The target was a gamma-glutamylcyclotransferase family protein.

Target sequence: MHHVFVYGTLRKEQTNAHYMQSAICIADKAWTYGKLFDTNEGYPAMTYSSEEKVYGEVYEVNDDILSKLDELEEYTGNAETDLYDRITQTVYVADREIEAYVYLAQDKNMLKKVIISGDWLKYQQGK

Starting nanobody, numbered sequentially along the chain: DVQLQASGGGSVQAGGSLRLSCVASQNISDFVSMGWYRQVPGSQRERVALIRGGFKAYAGSVEGRFTISRDNAKNSIYLQMNNLKPEDSAVYYCRALDFNTYWGQGTQVTVSS

Predicted starting complex, target first:
Amino acid sequence: MHHVFVYGTLRKEQTNAHYMQSAICIADKAWTYGKLFDTNEGYPAMTYSSEEKVYGEVYEVNDDILSKLDELEEYTGNAETDLYDRITQTVYVADREIEAYVYLAQDKNMLKKVIISGDWLKYQQGK
Amino acid sequence: DVQLQASGGGSVQAGGSLRLSCVASQNISDFVSMGWYRQVPGSQRERVALIRGGFKAYAGSVEGRFTISRDNAKNSIYLQMNNLKPEDSAVYYCRALDFNTYWGQGTQVTVSS
Repeated sequence: MHHVFVYGTLRKEQTNAHYMQSAICIADKAWTYGKLFDTNEGYPAMTYSSEEKVYGEVYEVNDDILSKLDELEEYTGNAETDLYDRITQTVYVADREIEAYVYLAQDKNMLKKVIISGDWLKYQQGK
Repeated sequence: DVQLQASGGGSVQAGGSLRLSCVASQNISDFVSMGWYRQVPGSQRERVALIRGGFKAYAGSVEGRFTISRDNAKNSIYLQMNNLKPEDSAVYYCRALDFNTYWGQGTQVTVSS
């Protein structure tokens, strides 16, 4: 079993939420250090930042779900062709910390517009 | 239920061009992404080109020579392959992703020196 932090289309009621249908949501209000961007293609991407926050959710997933998430994010472990990199990072949930996978932008050409709030859902509501 | 029909392979001399086509049985705007992969016998299948919304990405070995494109009205993606080299010889596969991964039948590309 793995923990995954999701901050974009995989979140509840978002376009790819069905990927998480059989996963267990263990935190519906979480954040991690990062900077969030709109790709202008209907989905976000984040980079690491020690000063900014990205908000999202944490799920517990099995190997089968993780494999489908890697396919969705075009992650293979080859930096030359991957869109996203999957790394382990501390995620903060109320009064605890969880080590979770996070998908970070690998291809920097995706990073079009900064989302200052760090929250894809709030950003979508303001559109 | 999704079917992908790849075509346009063939034999060309080095420096030549080919254009691959992949026709889907459904509206391709419903896919998260589509792409082209290639495989030589005894090797792993490798990603050559990717289209995801308006975003395009290429393997370094083909960048500047290959162009992926999409025509939603024809439910098709294409791979324009220019300045072909013998090392581009492979079976080329079309791929689509919506939650499931779908593969087309391969089309052989052979580049002779």

All structures and binding outcomes described here came from computational prediction, not from measurement.

The first candidate changed the binder's F to D at position 55, a CDR2 residue that rested against the target's L83, D107, N109 and M110. Predicted binding was far weaker, and no reliable complex emerged. The swap probably hurt by stripping nonpolar cover from L83 and M110 while putting a negative charge near D107. The starting design remained the parent sequence.

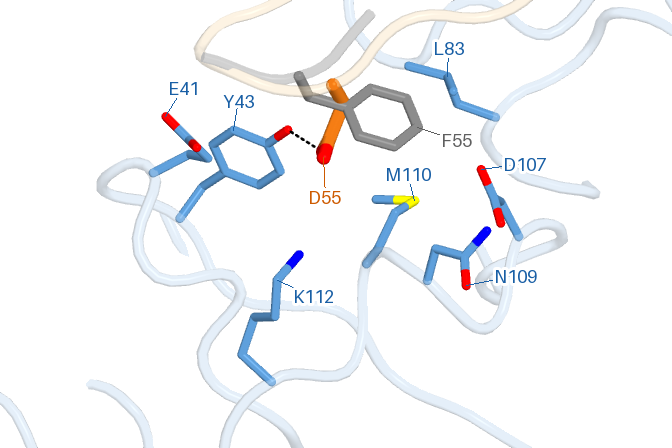
F to D at position 55 near target L83, D107, N109 and M110, with the old side chain gray, the new one orange and target residues blue. These views use one predicted model apiece and draw its polar contacts as dashes; the text goes by what most predictions agree on, which may be fewer bonds.

Next came Y to N at position 58 in CDR2, where the tyrosine only grazed the target's E80. Computed binding was essentially unchanged. N58 made no consistent contact, although the binder's N100 gained a hydrogen bond to target K68. The ring seemed to contribute little, and the swap was not kept.

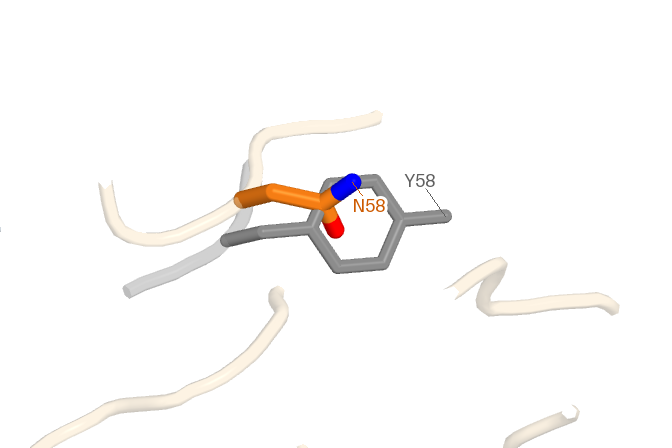
Y to N at position 58, with no target residue close enough to be drawn.

In CDR3, R to H at position 95 replaced an arginine that formed a salt bridge with the target's E74. The calculation strongly disfavored this candidate and could not place it with confidence. Histidine is shorter and mostly uncharged at neutral pH, so it likely could not sustain the ion pair.

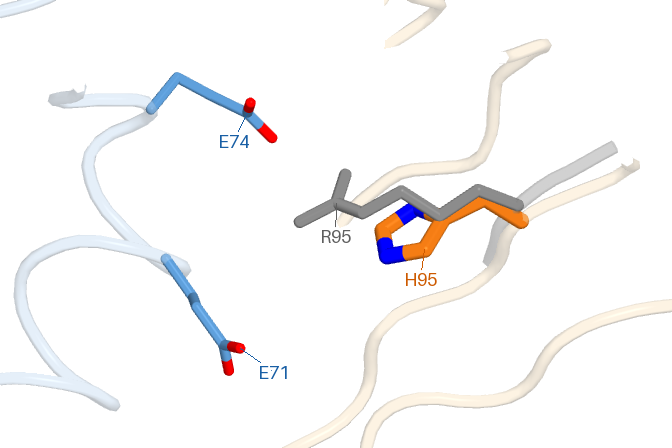
R to H at position 95, shown with target E71 and E74.

The swap of R to Q at position 52 altered a CDR2 residue that lay against target Y43 and hydrogen-bonded to the backbone of L72. Computed binding went down. Q52 still touched Y43 and bonded to it through its own backbone, but the link to L72 was gone. Binder S33 also lost its hydrogen bond to target E74, and binder R47 its packing against T81. Glutamine may have been too small to span this site.

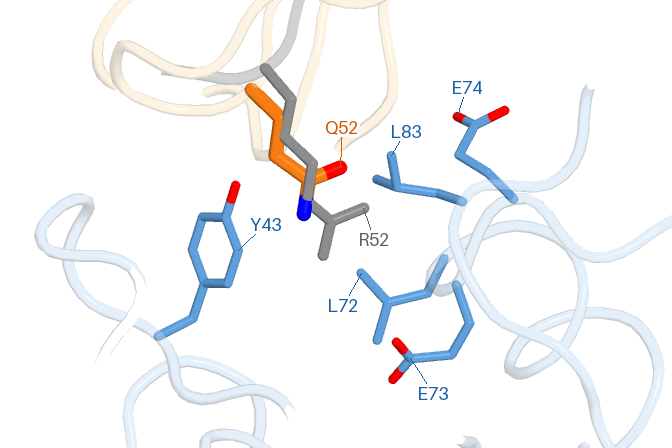
R to Q at position 52 among target Y43, L72, E73 and E74.

One candidate combined G to D at position 54 with R to L at position 95. The backbone of G54, in CDR2, had hydrogen-bonded to target E41, and R95 had paired with E74. The predicted effect was strongly negative, with no dependable binding mode. Losing the salt bridge again was a plausible cause, as was placing an acid beside E41, but the two could not be separated.

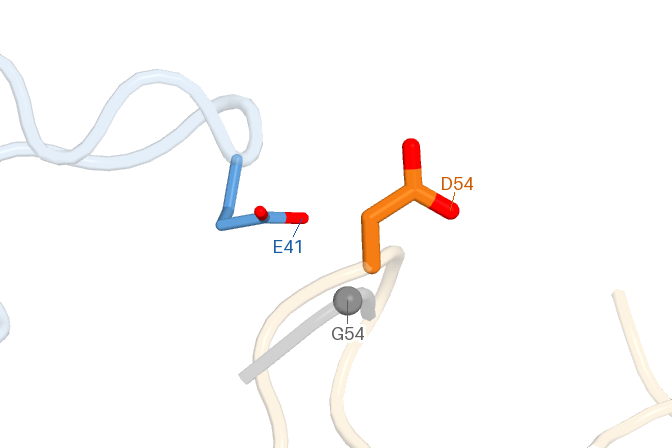
G to D at position 54, shown with target E41.

With T to W at position 101, a large ring took the place of a CDR3 hydroxyl that hydrogen-bonded to target E71. Predicted binding was weaker, and the position of the nanobody became uncertain. Tryptophan may have been too bulky for a spot suited to a small polar group.

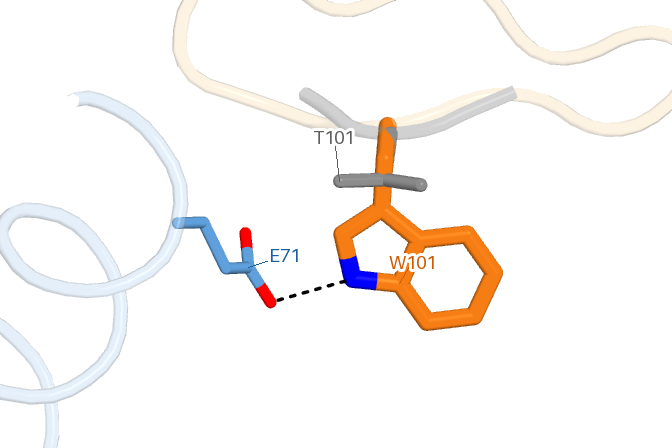
T to W at position 101 beside target E71.

Also in CDR3, F to N at position 99 replaced a ring that nestled against target H18, Y19 and K68, at a residue whose backbone hydrogen-bonded to K68. This was predicted to be very damaging, and no convincing complex formed. The two target rings and the lysine's hydrocarbon stem probably needed a more hydrophobic partner than asparagine.

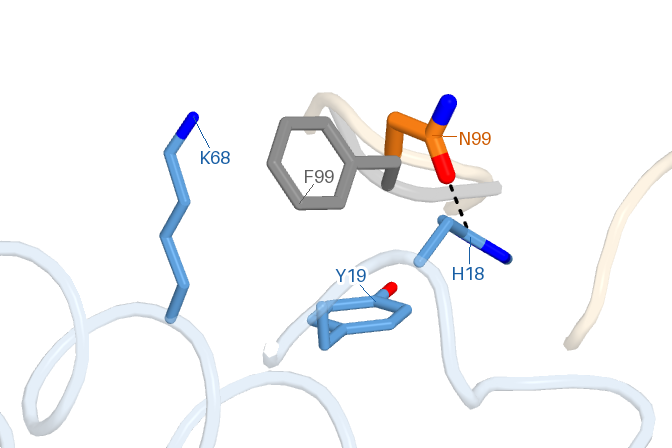
F to N at position 99 near target H18, Y19 and K68.

The swap of A to G at position 57 removed a CDR2 methyl group at a residue that brushed target L83 and D107. It was predicted to be tolerated, with no clear gain or loss. G57 kept only a faint contact with D107, suggesting that the methyl mattered little. The parent sequence stayed as it was.

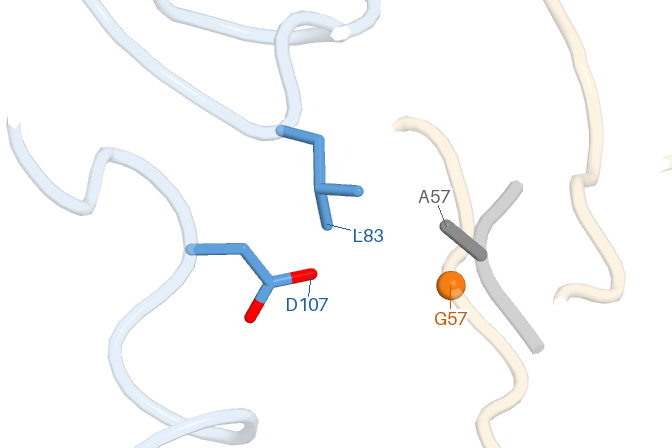
A to G at position 57, shown with target L83 and D107.

The following candidate carried N to F at position 100, a CDR3 residue in only glancing contact with target K68. Computed binding fell sharply, and the nanobody found no trustworthy placement. So light an original contact did not explain the loss, though the ring might have disturbed the loop's shape.

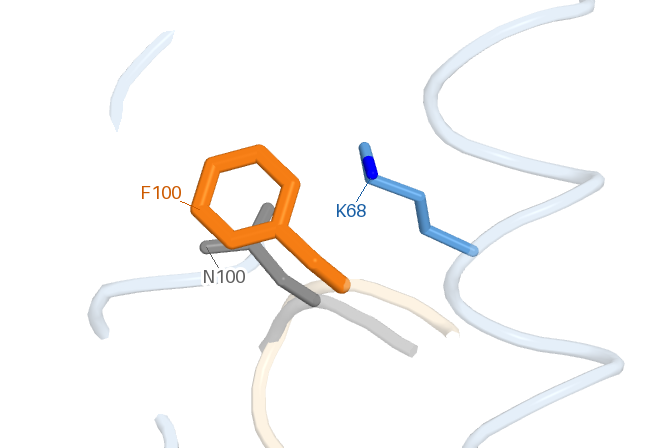
N to F at position 100 next to target K68.

In CDR1, S to H at position 33 exchanged a serine that hydrogen-bonded to target E74. The calculation disfavored the swap and left the binding mode unresolved. The larger ring may have crowded the space around E74, which binder R47, L50 and R95 also contacted.

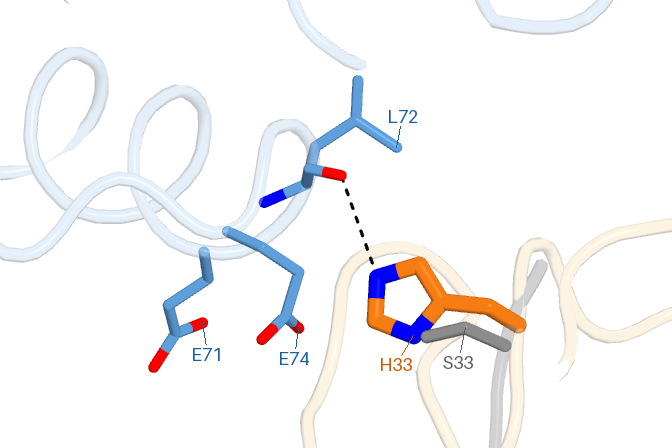
S to H at position 33 near target E71, L72 and E74.

Two CDR3 swaps were then made together, F to I at position 99 and T to S at position 101. F99 had leaned on target H18, Y19 and K68, and T101 had bonded to E71. Predicted binding was stronger, and this candidate became the parent sequence. I99 covered the same residues, its backbone now bonding to Y19 instead of K68, while S101 kept the bond to E71.

Elsewhere, binder R52 gained a salt bridge to target E73, and binder D98 and N100 gained hydrogen bonds to H18 and K68, respectively. The S33 bond to E74 and the R47 packing against T81 were lost. Smaller side chains of similar character may have let the loop settle better, but neither swap could be credited alone.

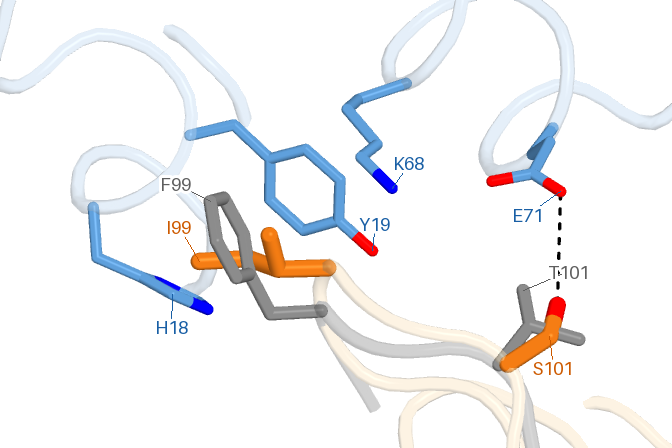
F to I at position 99 and T to S at position 101, with target H18, Y19, K68 and E71.

Back in CDR2, G to Y at position 53 added a side chain where glycine had scarcely reached target E41. Computed binding went up by a large margin, and the swap was carried forward. Y53 lay against target Y43 and hydrogen-bonded to N16, while binder R52 and F55 picked up packing with L83 and D107, respectively. Tyrosine apparently filled unused space, offering a ring to an aromatic neighbor and a hydroxyl to an amide.

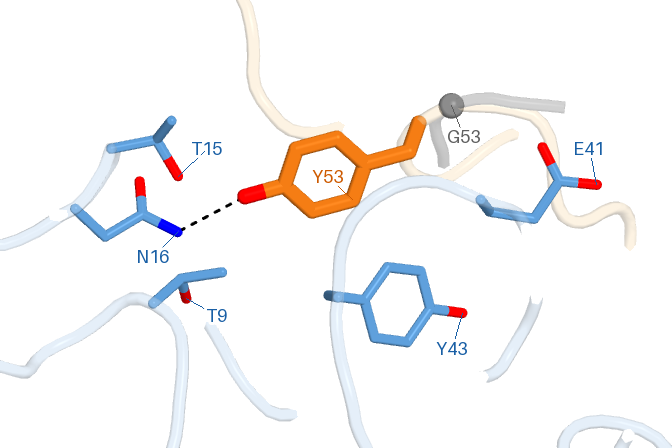
G to Y at position 53 among target T15, N16, E41 and Y43.

Another candidate paired L to N at position 50 with F to L at position 55, both in CDR2. L50 had sat against target E74 and L83, and F55 against L83, D107, N109 and M110. The predicted effect was negative and large. N50 hardly reached its former partners, and L55 contacted only E41 and M110.

Binder R47 lost its salt bridge to E74 and R52 its contact with L83. Binder Y37 gained a hydrogen bond to E74, and D98 traded its bond to H18 for a backbone bond to Y19. Uncovering target L83 was a likely cost, though each swap's share was unknown.

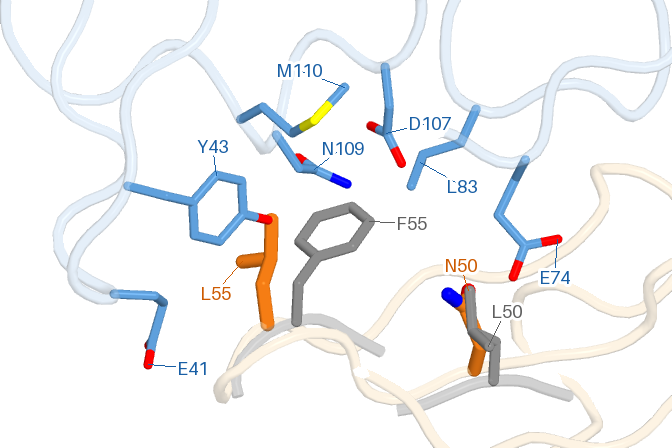
L to N at position 50 and F to L at position 55, with target E41, E74, L83 and M110.

Position 52 was revisited with R to Y. In the parent sequence, the arginine touched target Y43 and L83, bonded to the L72 backbone and formed a salt bridge with E73. The calculation favored the swap, which gave a new parent sequence. Y52 gave up the salt bridge but kept the L72 bond and fitted against Y43, L72, E74 and L83.

In CDR3, the backbones of D98 and I99 now bonded to target Y19 and K68, respectively, replacing the earlier hydrogen bonds of D98, I99 and N100. Together with the glutamine result, this suggested that filling the site and reaching the L72 backbone mattered more than charge.

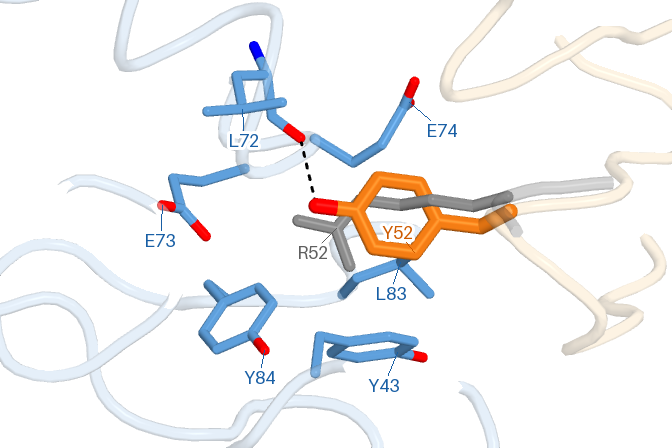
R to Y at position 52 among target Y43, L72, E73, E74 and L83.

A further CDR3 candidate joined L to F at position 97 with I to R at position 99. L97 had rested on target E71, and I99 on H18 and Y19. Predicted binding was much weaker. F97 reached Y19 and L72 as well as E71, and binder S33 regained its bond to E74. R99 kept H18 and the backbone bond to K68 but lost Y19. A charged residue on this patch may have been the problem, although crowding by F97 could not be excluded.

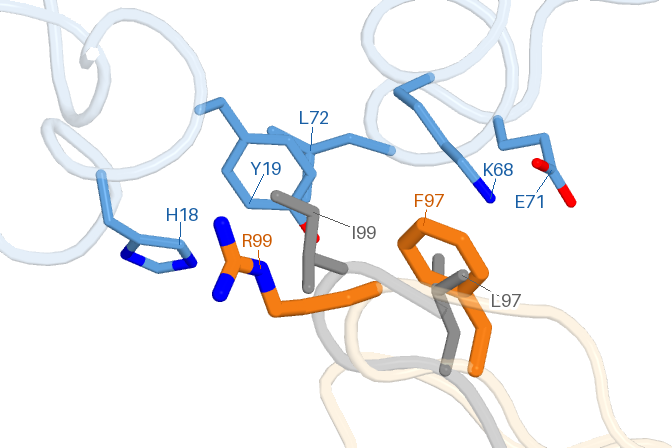
L to F at position 97 and I to R at position 99, with target H18, Y19, K68, E71 and L72.

The swap of Y to G at position 53 took away the side chain that bonded to target N16 and lay against Y43. Computed binding dropped steeply. G53 merely skimmed E41, and the return of the bond between binder S33 and target E74 did not compensate. The reversal supported a major role for Y53, even with tyrosine present at position 52.

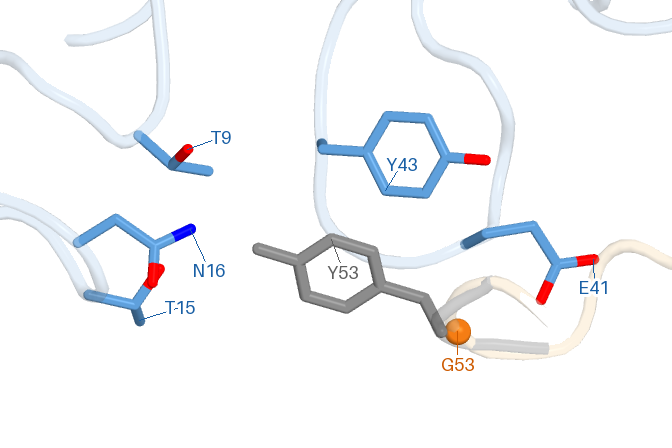
Y to G at position 53, shown with target N16, E41 and Y43.

In CDR1, V to A at position 32 shortened a side chain that pressed against target L72. Predicted binding stayed about level, and the swap was not adopted. A32 kept only a light touch on L72. In CDR3, the backbone bonds of D98 and I99 gave way to bonds from D98 to target H18, the I99 backbone to Y19, and S101 to E71. Either the valine contributed little or this rearrangement offset its loss.

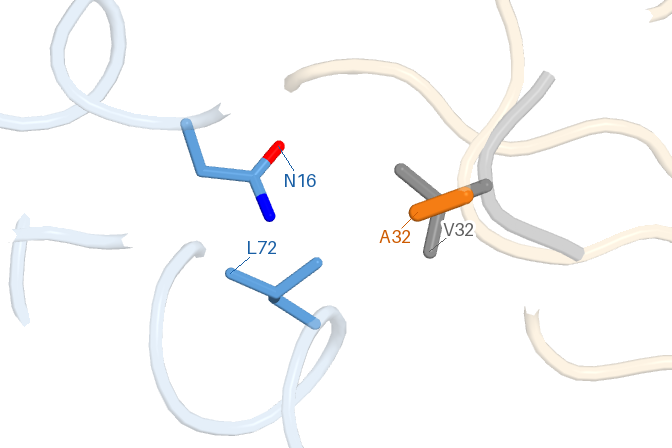
V to A at position 32 near target N16 and L72.

With L to R at position 50, a long charged side chain replaced the leucine lying against target E74 and L83. The swap was predicted to be severely damaging, and no credible complex was obtained. Although E74 offered an opposite charge, binder R47 and R95 already engaged it, and arginine probably fitted poorly against L83.

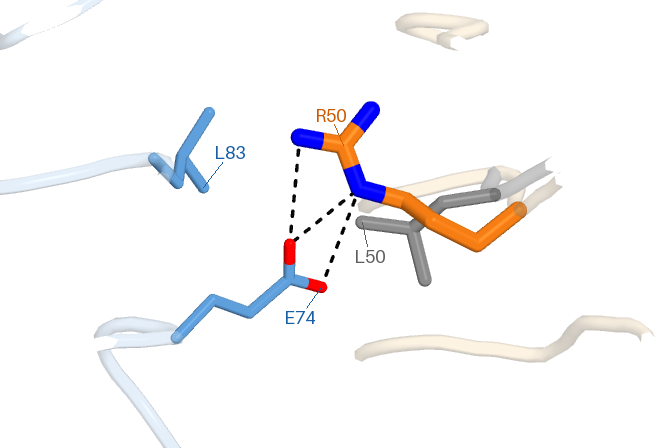
L to R at position 50 beside target E74 and L83.

The best design overall carried R to Y at position 52, G to Y at position 53, F to I at position 99 and T to S at position 101. Its predicted binding was far stronger than that of the starting nanobody, and its interface was modelled with confidence.

Final sequence: DVQLQASGGGSVQAGGSLRLSCVASQNISDFVSMGWYRQVPGSQRERVALIYYGFKAYAGSVEGRFTISRDNAKNSIYLQMNNLKPEDSAVYYCRALDINSYWGQGTQVTVSS

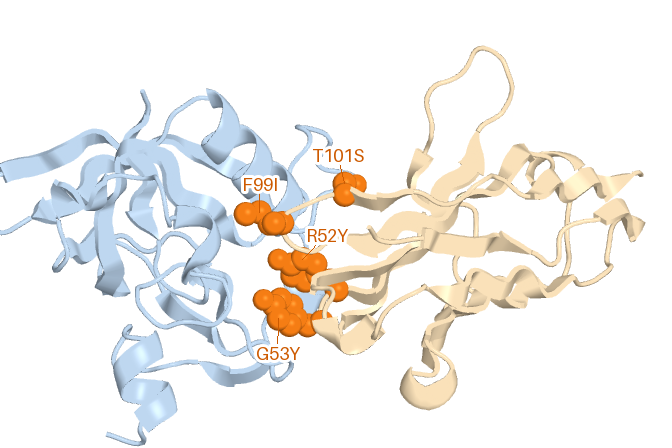
The whole final complex, with the target pale blue, the binder pale orange and side chains that differ from the start as orange spheres.

Against this target, the predictions favored an aromatic and hydrophobic CDR2. Tyrosine at binder position 53 gave the clearest gain by engaging target N16 and Y43, and tyrosine at 52 filled the space among Y43, L72, E74 and L83. L50 and F55 covered target L83, with F55 extending to M110, while the G54 backbone bonded to E41.

The preferred designs also met the target's acids with arginines: R95 paired with E71 and E74 in the final model, and framework R47 with E74. Position 99 was best served by a hydrophobic residue against target H18 and Y19, and positions 33 and 101 by small polar ones. Binder positions 32, 57 and 58 tolerated the smaller residues tried.

The calculations argued against replacing R95, putting polar or charged residues at 50, 55 or 99, shrinking 52 or 53, and adding large rings at 33, 100 or 101. Some of that evidence came from paired swaps. Overall, the predictions favored a close fit around target Y43 and L83, with positive charge kept beside E74.